# Interface chemistry of a minibinder designed against septicolysin

The target is septicolysin from Candida, possibly a single domain of it: MKLAEALNLKKNLERDAGELKSLILKCCQAQTGENPPFDPNELFEQYEEIDKLITDITIKIQRTNNEIKFAYDDNKSNEEPLRSMTQAIADIDDLERQINVTDDIIHNGIITKSYSTKKIADVSHVDVVAYDKTRKKMNERLDKLKLRIQSANWEFDLID

The starting design is a 70-residue minibinder: MRRELFSVIKEALNSDDTDGAQRAIRRFARRVRAARRQGGDDDDDDDDVEYLDLLIEFLESLLERRRRRQ

Predicted structure:
Amino acid sequence: MKLAEALNLKKNLERDAGELKSLILKCCQAQTGENPPFDPNELFEQYEEIDKLITDITIKIQRTNNEIKFAYDDNKSNEEPLRSMTQAIADIDDLERQINVTDDIIHNGIITKSYSTKKIADVSHVDVVAYDKTRKKMNERLDKLKLRIQSANWEFDLID
Amino acid sequence: MRRELFSVIKEALNSDDTDGAQRAIRRFARRVRAARRQGGDDDDDDDDVEYLDLLIEFLESLLERRRRRQ
Repeated sequence: MKLAEALNLKKNLERDAGELKSLILKCCQAQTGENPPFDPNELFEQYEEIDKLITDITIKIQRTNNEIKFAYDDNKSNEEPLRSMTQAIADIDDLERQINVTDDIIHNGIITKSYSTKKIADVSHVDVVAYDKTRKKMNERLDKLKLRIQSANWEFDLID
Repeated sequence: MRRELFSVIKEALNSDDTDGAQRAIRRFARRVRAARRQGGDDDDDDDDVEYLDLLIEFLESLLERRRRRQ
């Protein structure tokens, strides 16, 4: 199966585990002399079985993410370094963190003039226009890398 | 079908009889295909069939791995 298919299977297994949990909790009590629609102990055995499948597929996905390598730019695959999916996901997280800081810098470079209500000479210590250009470039890199990861998920098989 | 699904998962994970587990998976796969032919116009069934096909493939892979350890 493709890595993308394994990720979808995992998502569906996690959904089923969540539905089992909800149903177990609803079936823990019943009126005296009545049975719940399902035996909560049997449902918990089913939950344990689904959890074992989630654990197994998670390990295989993580192995696959570490072992597969691809170029971030498909058009320059001959010239670009090959990086693991694990590295790609980490770079997504890094870009998202940097974009967050850059957004906050821009916001405080415009809005942090509350002290300036009395001081006309207050000066921003940040070039908001330069930071906005940097933020736009980071967002472009983020969007391209997200699309590349989606394509890579379909290019590689899940490693047993 | 849901009760059979969990029986098949239990056999794939735990049964010492891997040939019996394989027969149970194949039987379940036939029922999934039969249900698809009868109810193929239901939109909810399309998503469930894709999920069950992937799950069957995954269970067969698990069982194949267990056979290699024997």

The site is largely helical. Target Leu9, Leu13, Ile50, Leu53 and Ile57 provide a hydrophobic surface, accompanied by charged residues such as Asp16, Glu49 and Lys52 and by the chain ends, Met1 and Asp160. The binder meets it with helices 1 and 3.

All structures and changes in binding described here are predicted rather than measured. Each variant applies its edits to the running best binder, initially the starting design.

## The surface around target Leu9 and Leu53

Leu54Pro/Leu62Val alters helix 3, where binder Leu54 rests against target Met1, Glu5 and Leu9, and Leu62 grazes target Leu53, Asp56 and Lys60. The predicted consequence is that binding worsens. Pro54 only brushes target Met1 and Leu9, and Val62 remains marginal. Proline may both reduce packing and disturb the helix, although its effect cannot be separated from that of valine.

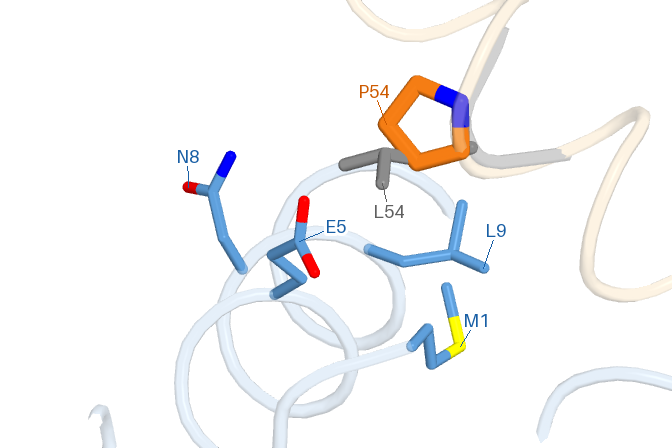
Leu54Pro is shown beside target Met1, Glu5 and Leu9, with the old side chain gray, the new one orange and target residues blue. Only one of the repeated predictions is pictured each time, with dashes for its possible hydrogen bonds; the text follows the consensus of the predictions, so the two can differ.

Arg2Leu/Ile9Leu changes an arginine that skims target Leu20 and an isoleucine lying against target Leu53. With these edits present, the binder's hold is expected to loosen. Position 2 has no persistent contact, while the new leucine at position 9 still meets target Leu53. These modest changes do not clearly explain the loss.

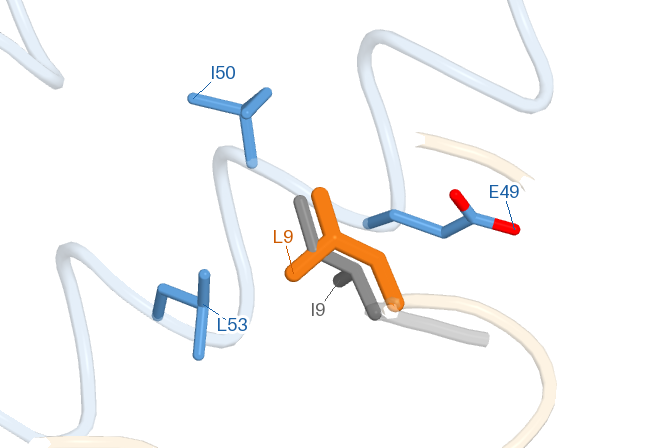
Ile9Leu is shown with target Glu49, Ile50 and Leu53.

## The charged rim at target Arg15, Glu49 and Lys52

Asn14His/Asp48Glu replaces an asparagine in glancing contact with target Lys52 and an aspartate with no lasting partner. The variant is predicted to bind more strongly than the starting design and becomes the running best. Binder His14 hydrogen-bonds to target Glu49 and Lys52, and Glu48 forms a salt bridge with target Arg15. Both longer side chains plausibly reach polar partners more easily, and either could account for the gain.

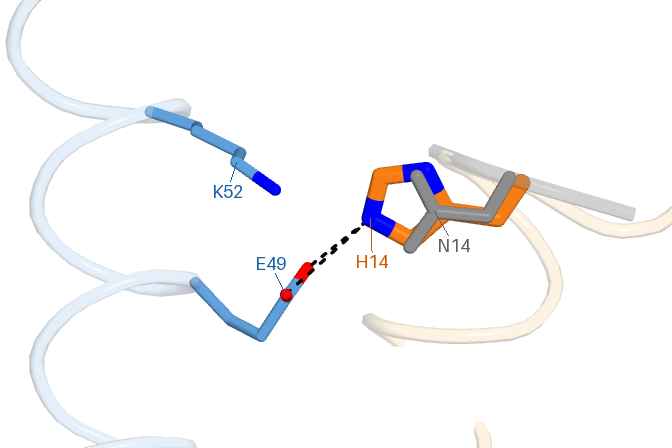
Asn14His is shown with target Glu49 and Lys52.

## The aromatic contacts and the target's termini

In Ile9Ala/Lys10Glu/Phe58Leu, the original isoleucine touches target Leu53, the lysine pairs with target Glu45 and lies along Glu49, and the phenylalanine sits among target Leu9, Leu53, Asp56 and Ile57. This binder is a far weaker predicted hit than the running best. It cannot be placed reliably on the target, so its contacts are unknown. Shrinking two hydrophobic side chains while bringing a carboxylate near two glutamates could undermine both packing and charge pairing.

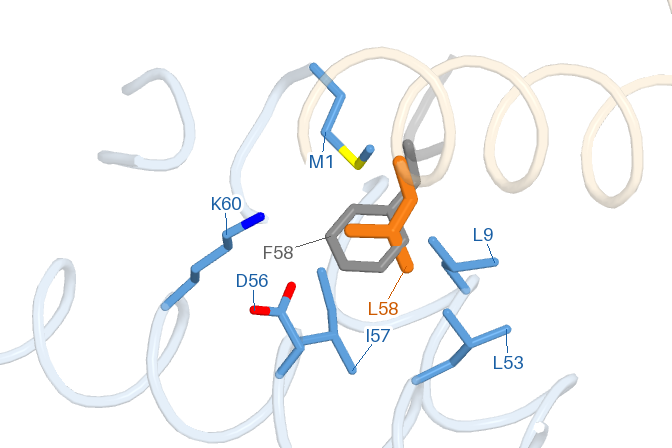
Phe58Leu is shown with target Leu9, Leu53, Asp56 and Ile57.

Ser61Trp/Leu62Tyr replaces a serine hydrogen-bonded to target Asp160 and a leucine lightly touching target Leu53 and Asp56. For this pair, computed binding worsens greatly. Trp61 spreads over target Lys60, Leu158, Ile159 and Asp160 without the serine's hydrogen bond, and Tyr62 meets target Asp56. New salt bridges appear along binder helix 1, but the bonds from His14 to target Lys52 and from Glu48 to target Arg15 vanish. The bulky rings may shift the whole binder, gaining contacts at the expense of better ones.

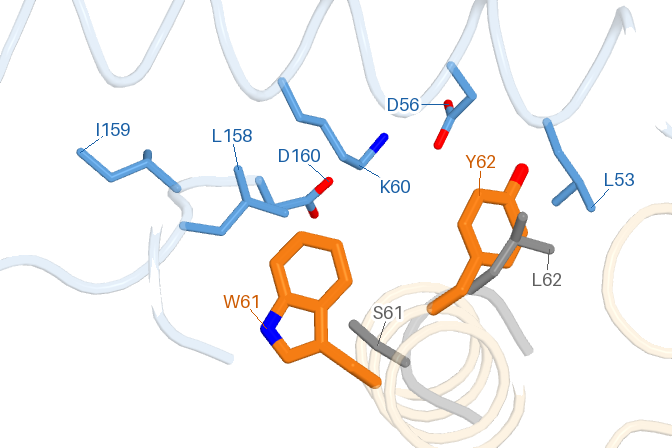
Ser61Trp/Leu62Tyr is shown with target Asp56, Lys60 and Leu158 through Asp160.

Tyr51Gln/Phe58Leu changes the phenylalanine together with a tyrosine that lies across target Leu9, Asn12, Leu13 and Asp16, hydrogen-bonding to the last. With both edits, the modelled hold loosens sharply. Gln51 engages only target Asn12, through packing and a hydrogen bond, and Leu58 keeps only target Leu9 and Leu53. The two rings probably cover a hydrophobic stretch that their smaller replacements cannot span.

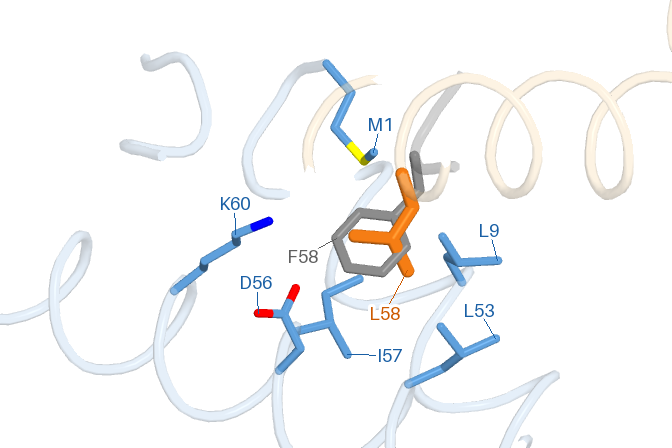
Phe58Leu is shown among target Met1, Leu9, Leu53 and Ile57.

Phe6Leu/Phe58Leu pairs the same helix 3 edit with one at binder Phe6, which contacts target Leu20, Gln46 and Ile50. This variant is expected to bind more weakly than the running best. Leu6 retains only target Gln46, and Leu58 again gives up target Asp56 and Ile57. Reduced hydrophobic burial on both helices is a likely cause.

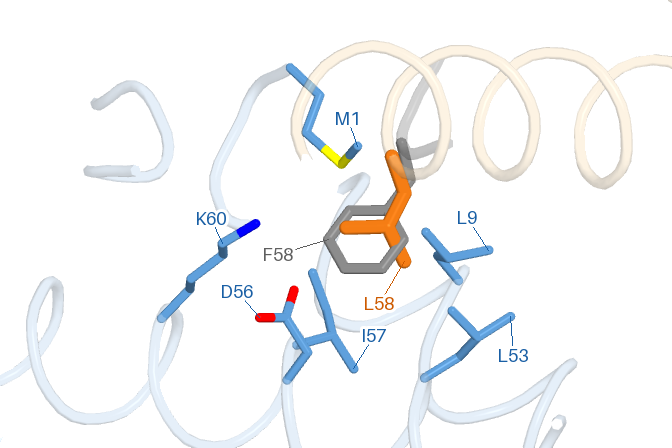
Phe58Leu is shown beside target Leu53, Asp56, Ile57 and Lys60.

Lys10His/Leu54Tyr replaces the lysine paired with target Glu45 and the leucine resting on target Met1, Glu5 and Leu9. The result is a weaker predicted hit. His10 and Tyr54 hydrogen-bond to target Glu49 and Glu5, respectively, but the salt bridge and the packing against target Met1 and Leu9 are lost, and His14 releases target Lys52. The new hydrogen bonds, which must compete with water, apparently fail to compensate.

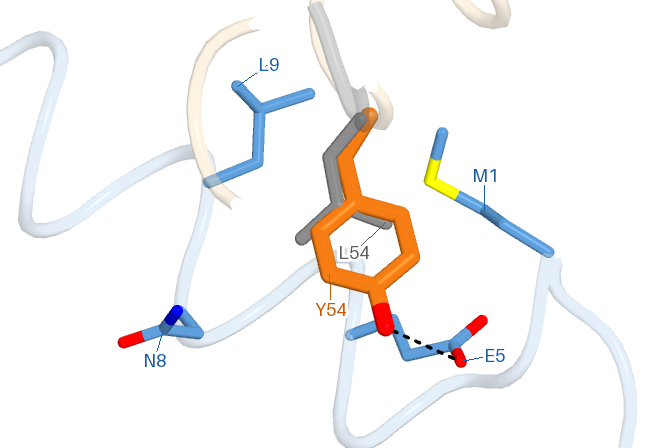
Leu54Tyr is shown with target Met1, Glu5, Asn8 and Leu9.

## Helix 1 along target Glu49

Phe6Met/Leu13His/Asp46Ala alters the ring against target Leu20, Gln46 and Ile50, a leucine against target Lys52 and Leu53, and an aspartate without stable contact. Here, predicted binding improves, and these edits join Asn14His/Asp48Glu in the running best. Met6 lies along target Gln46, Glu49 and Ile50, while His13 preserves the leucine's contacts and also packs against and hydrogen-bonds to target Glu49. Binder Arg2 and Arg65 gain salt bridges to target Asp16 and Asp56, respectively. Histidine seems suited to this boundary between hydrophobic and charged surface, though the variant does not isolate its contribution.

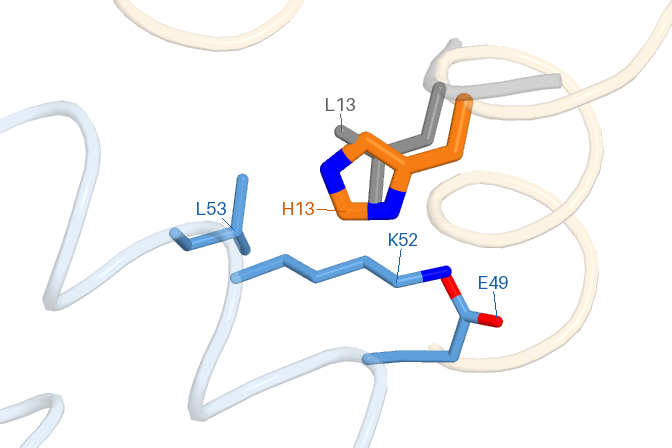
Leu13His is shown with target Glu49, Lys52 and Leu53.

## The hydrophobic center and its polar flanks

Phe58Leu/Glu64Arg changes the central phenylalanine, which now also reaches target Lys60, and a glutamate with no regular target partner. Given these edits, the hold is predicted to loosen. Leu58 keeps target Leu9, Leu53 and Ile57 but loses Asp56 and Lys60. Arg64 forms a salt bridge with target Asp160 as binder Arg65 loses its own, so the new pair probably amounts to an exchange that leaves the lost packing uncompensated.

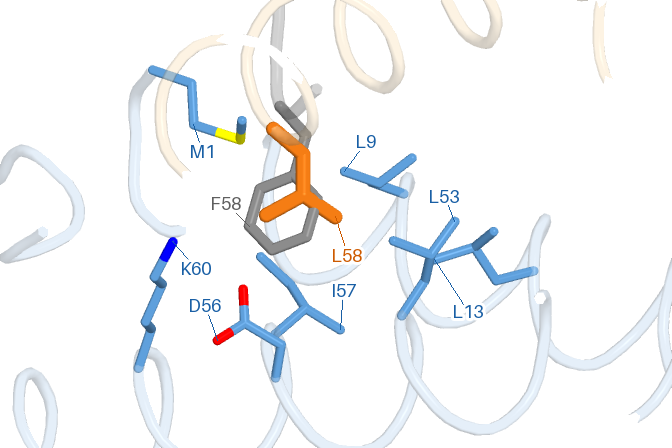
Phe58Leu is shown with target Leu9, Leu13, Leu53, Asp56 and Lys60.

His13Leu/Glu50Thr replaces residues hydrogen-bonded to target Glu49 and Asn8, respectively. The variant is expected to show weaker binding than the running best. The restored leucine still meets target Lys52 and Leu53, but Thr50 finds no lasting partner, and Glu48 parts from target Arg15. The loss of polar bonds on both helices is the likely explanation.

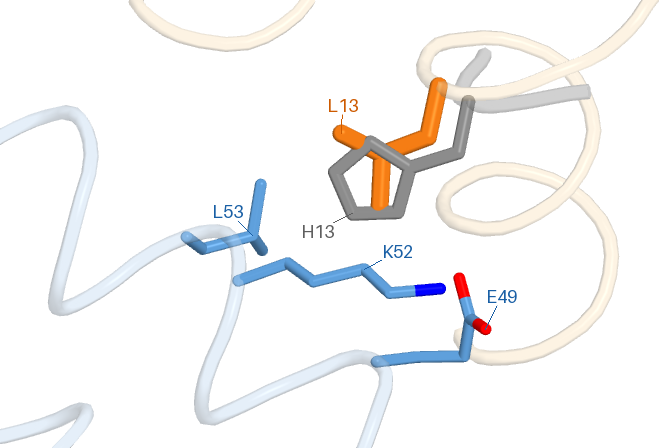
His13Leu is shown with target Glu49, Lys52 and Leu53.

Leu5Met/Ala24Gly/Glu64Arg changes one residue in each binder helix, none in sustained contact with the target. This binder is a comparable hit by prediction, and the running best stands. Met5 just reaches target Asp16 and Ile50, while Gly24 and Arg64 remain unengaged, consistent with these positions contributing little.

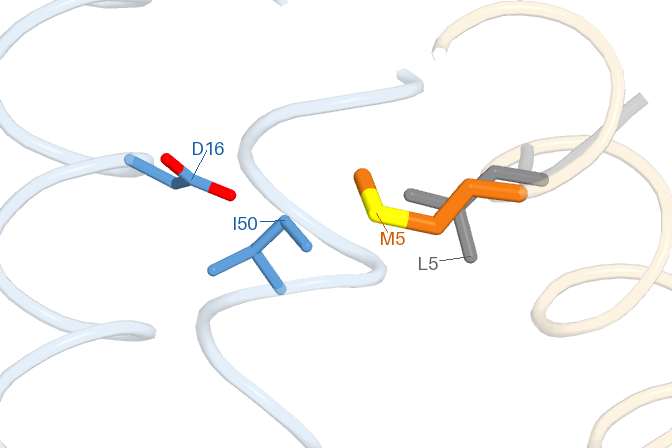
Leu5Met is shown with target Asp16 and Ile50.

Lys10Arg/Glu64Arg replaces the lysine, now simply lying against target Glu49, and the unengaged glutamate. Computed binding holds about level, and neither edit is carried forward. Arg10 keeps the same contact and Arg64 makes no stable one, suggesting that either long, positive side chain serves at position 10.

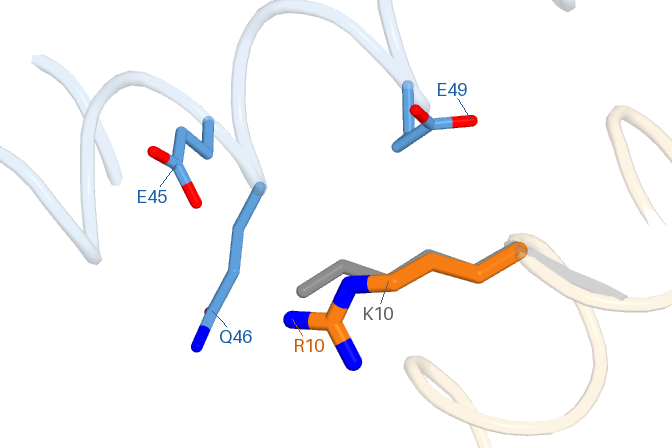
Lys10Arg is shown with target Glu45, Gln46 and Glu49.

Lys10Arg/Arg31Ala/Glu50Thr alters that lysine, a helix 2 arginine outside the interface, and the glutamate bonded to target Asn8. With these edits in place, the modelled hold loosens. Arg10 still lies on target Glu49, whereas Ala31 and Thr50 make no persistent contact. The missing bond to target Asn8 is a plausible cause, although Arg31Ala might affect the binder's own structure.

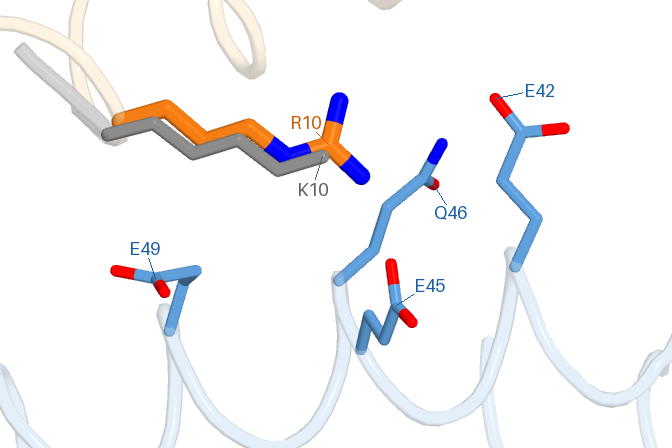
Lys10Arg is shown with target Glu42, Glu45, Gln46 and Glu49.

Lys10Arg/Phe58Leu changes the lysine beside target Glu49 and the ring spanning target Leu9, Leu53, Asp56, Ile57 and Lys60. The variant is predicted to bind more weakly than the running best. Arg10 preserves its contact, but Leu58 falls short of target Asp56 and Lys60. Since Arg10 appears tolerated in Lys10Arg/Glu64Arg, loss of the ring is the likelier cause.

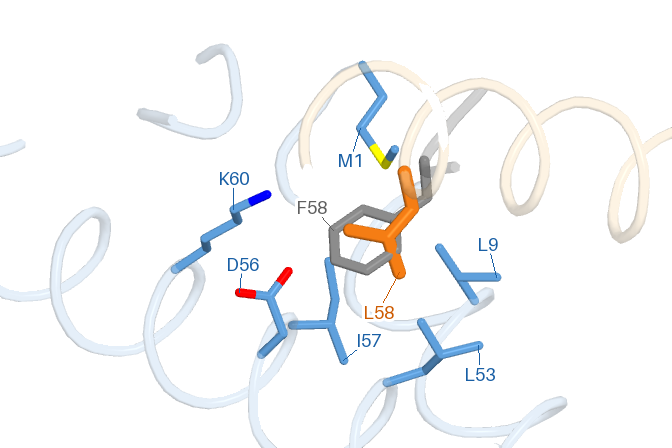
Phe58Leu is shown with target Leu9, Leu53, Asp56, Ile57 and Lys60.

His13Leu/Glu64Arg replaces the histidine bonded to target Glu49 and the unpartnered glutamate. This binder is a weaker predicted hit than the running best. The leucine retains target Lys52 and Leu53 but cannot supply the hydrogen bond, and Arg64 stays unengaged. Because Glu64Arg also occurs in variants with little predicted change, the histidine probably accounts for the difference.

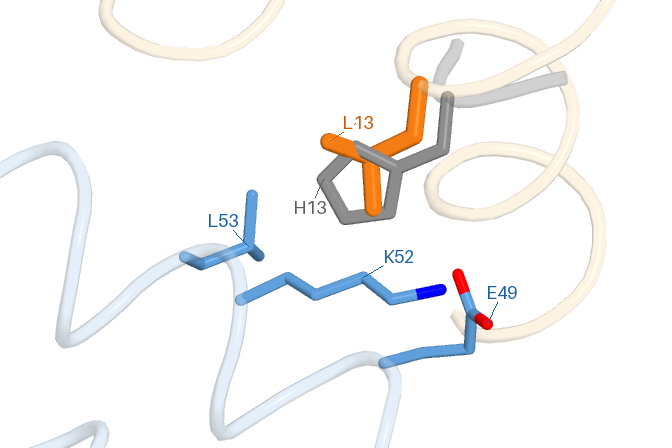
His13Leu is shown beside target Glu49, Lys52 and Leu53.

## The interface as a whole

The best design carries Phe6Met/Leu13His/Asn14His/Asp46Ala/Asp48Glu. Its interface is modelled with confidence, and its predicted binding is far better than that of the starting design.

Its sequence is: MRRELMSVIKEAHHSDDTDGAQRAIRRFARRVRAARRQGGDDDDDADEVEYLDLLIEFLESLLERRRRRQ

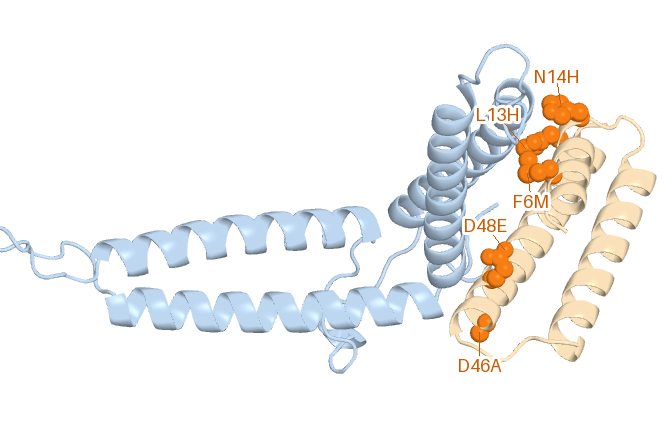
The final complex is shown with the target pale blue, the binder pale orange and the side chains that differ from the start as orange spheres.

The predictions favor aromatic side chains at binder positions 51 and 58, with tyrosine reaching from target Leu9 to Asp16 and phenylalanine bridging target Leu9, Leu53 and Ile57. Binder Met6, Ile9, Leu54, Leu55 and Leu59 complete the hydrophobic face. Around it, they favor polar residues that reach specific partners: histidines at 13 and 14 for target Glu49 and Lys52, glutamates at 48 and 50 for target Arg15 and Asn8, lysine or arginine at 10 beside target Glu49, and Ser61 and Arg65 at target Asp160.

The predictions disfavor shrinking Phe58 to leucine, proline or tyrosine at 54, paired bulky rings at 61 and 62, and giving up the hydrogen bonds at 13 and 50. Because every variant combines edits, these preferences remain inferences, best supported for Phe58 and His13.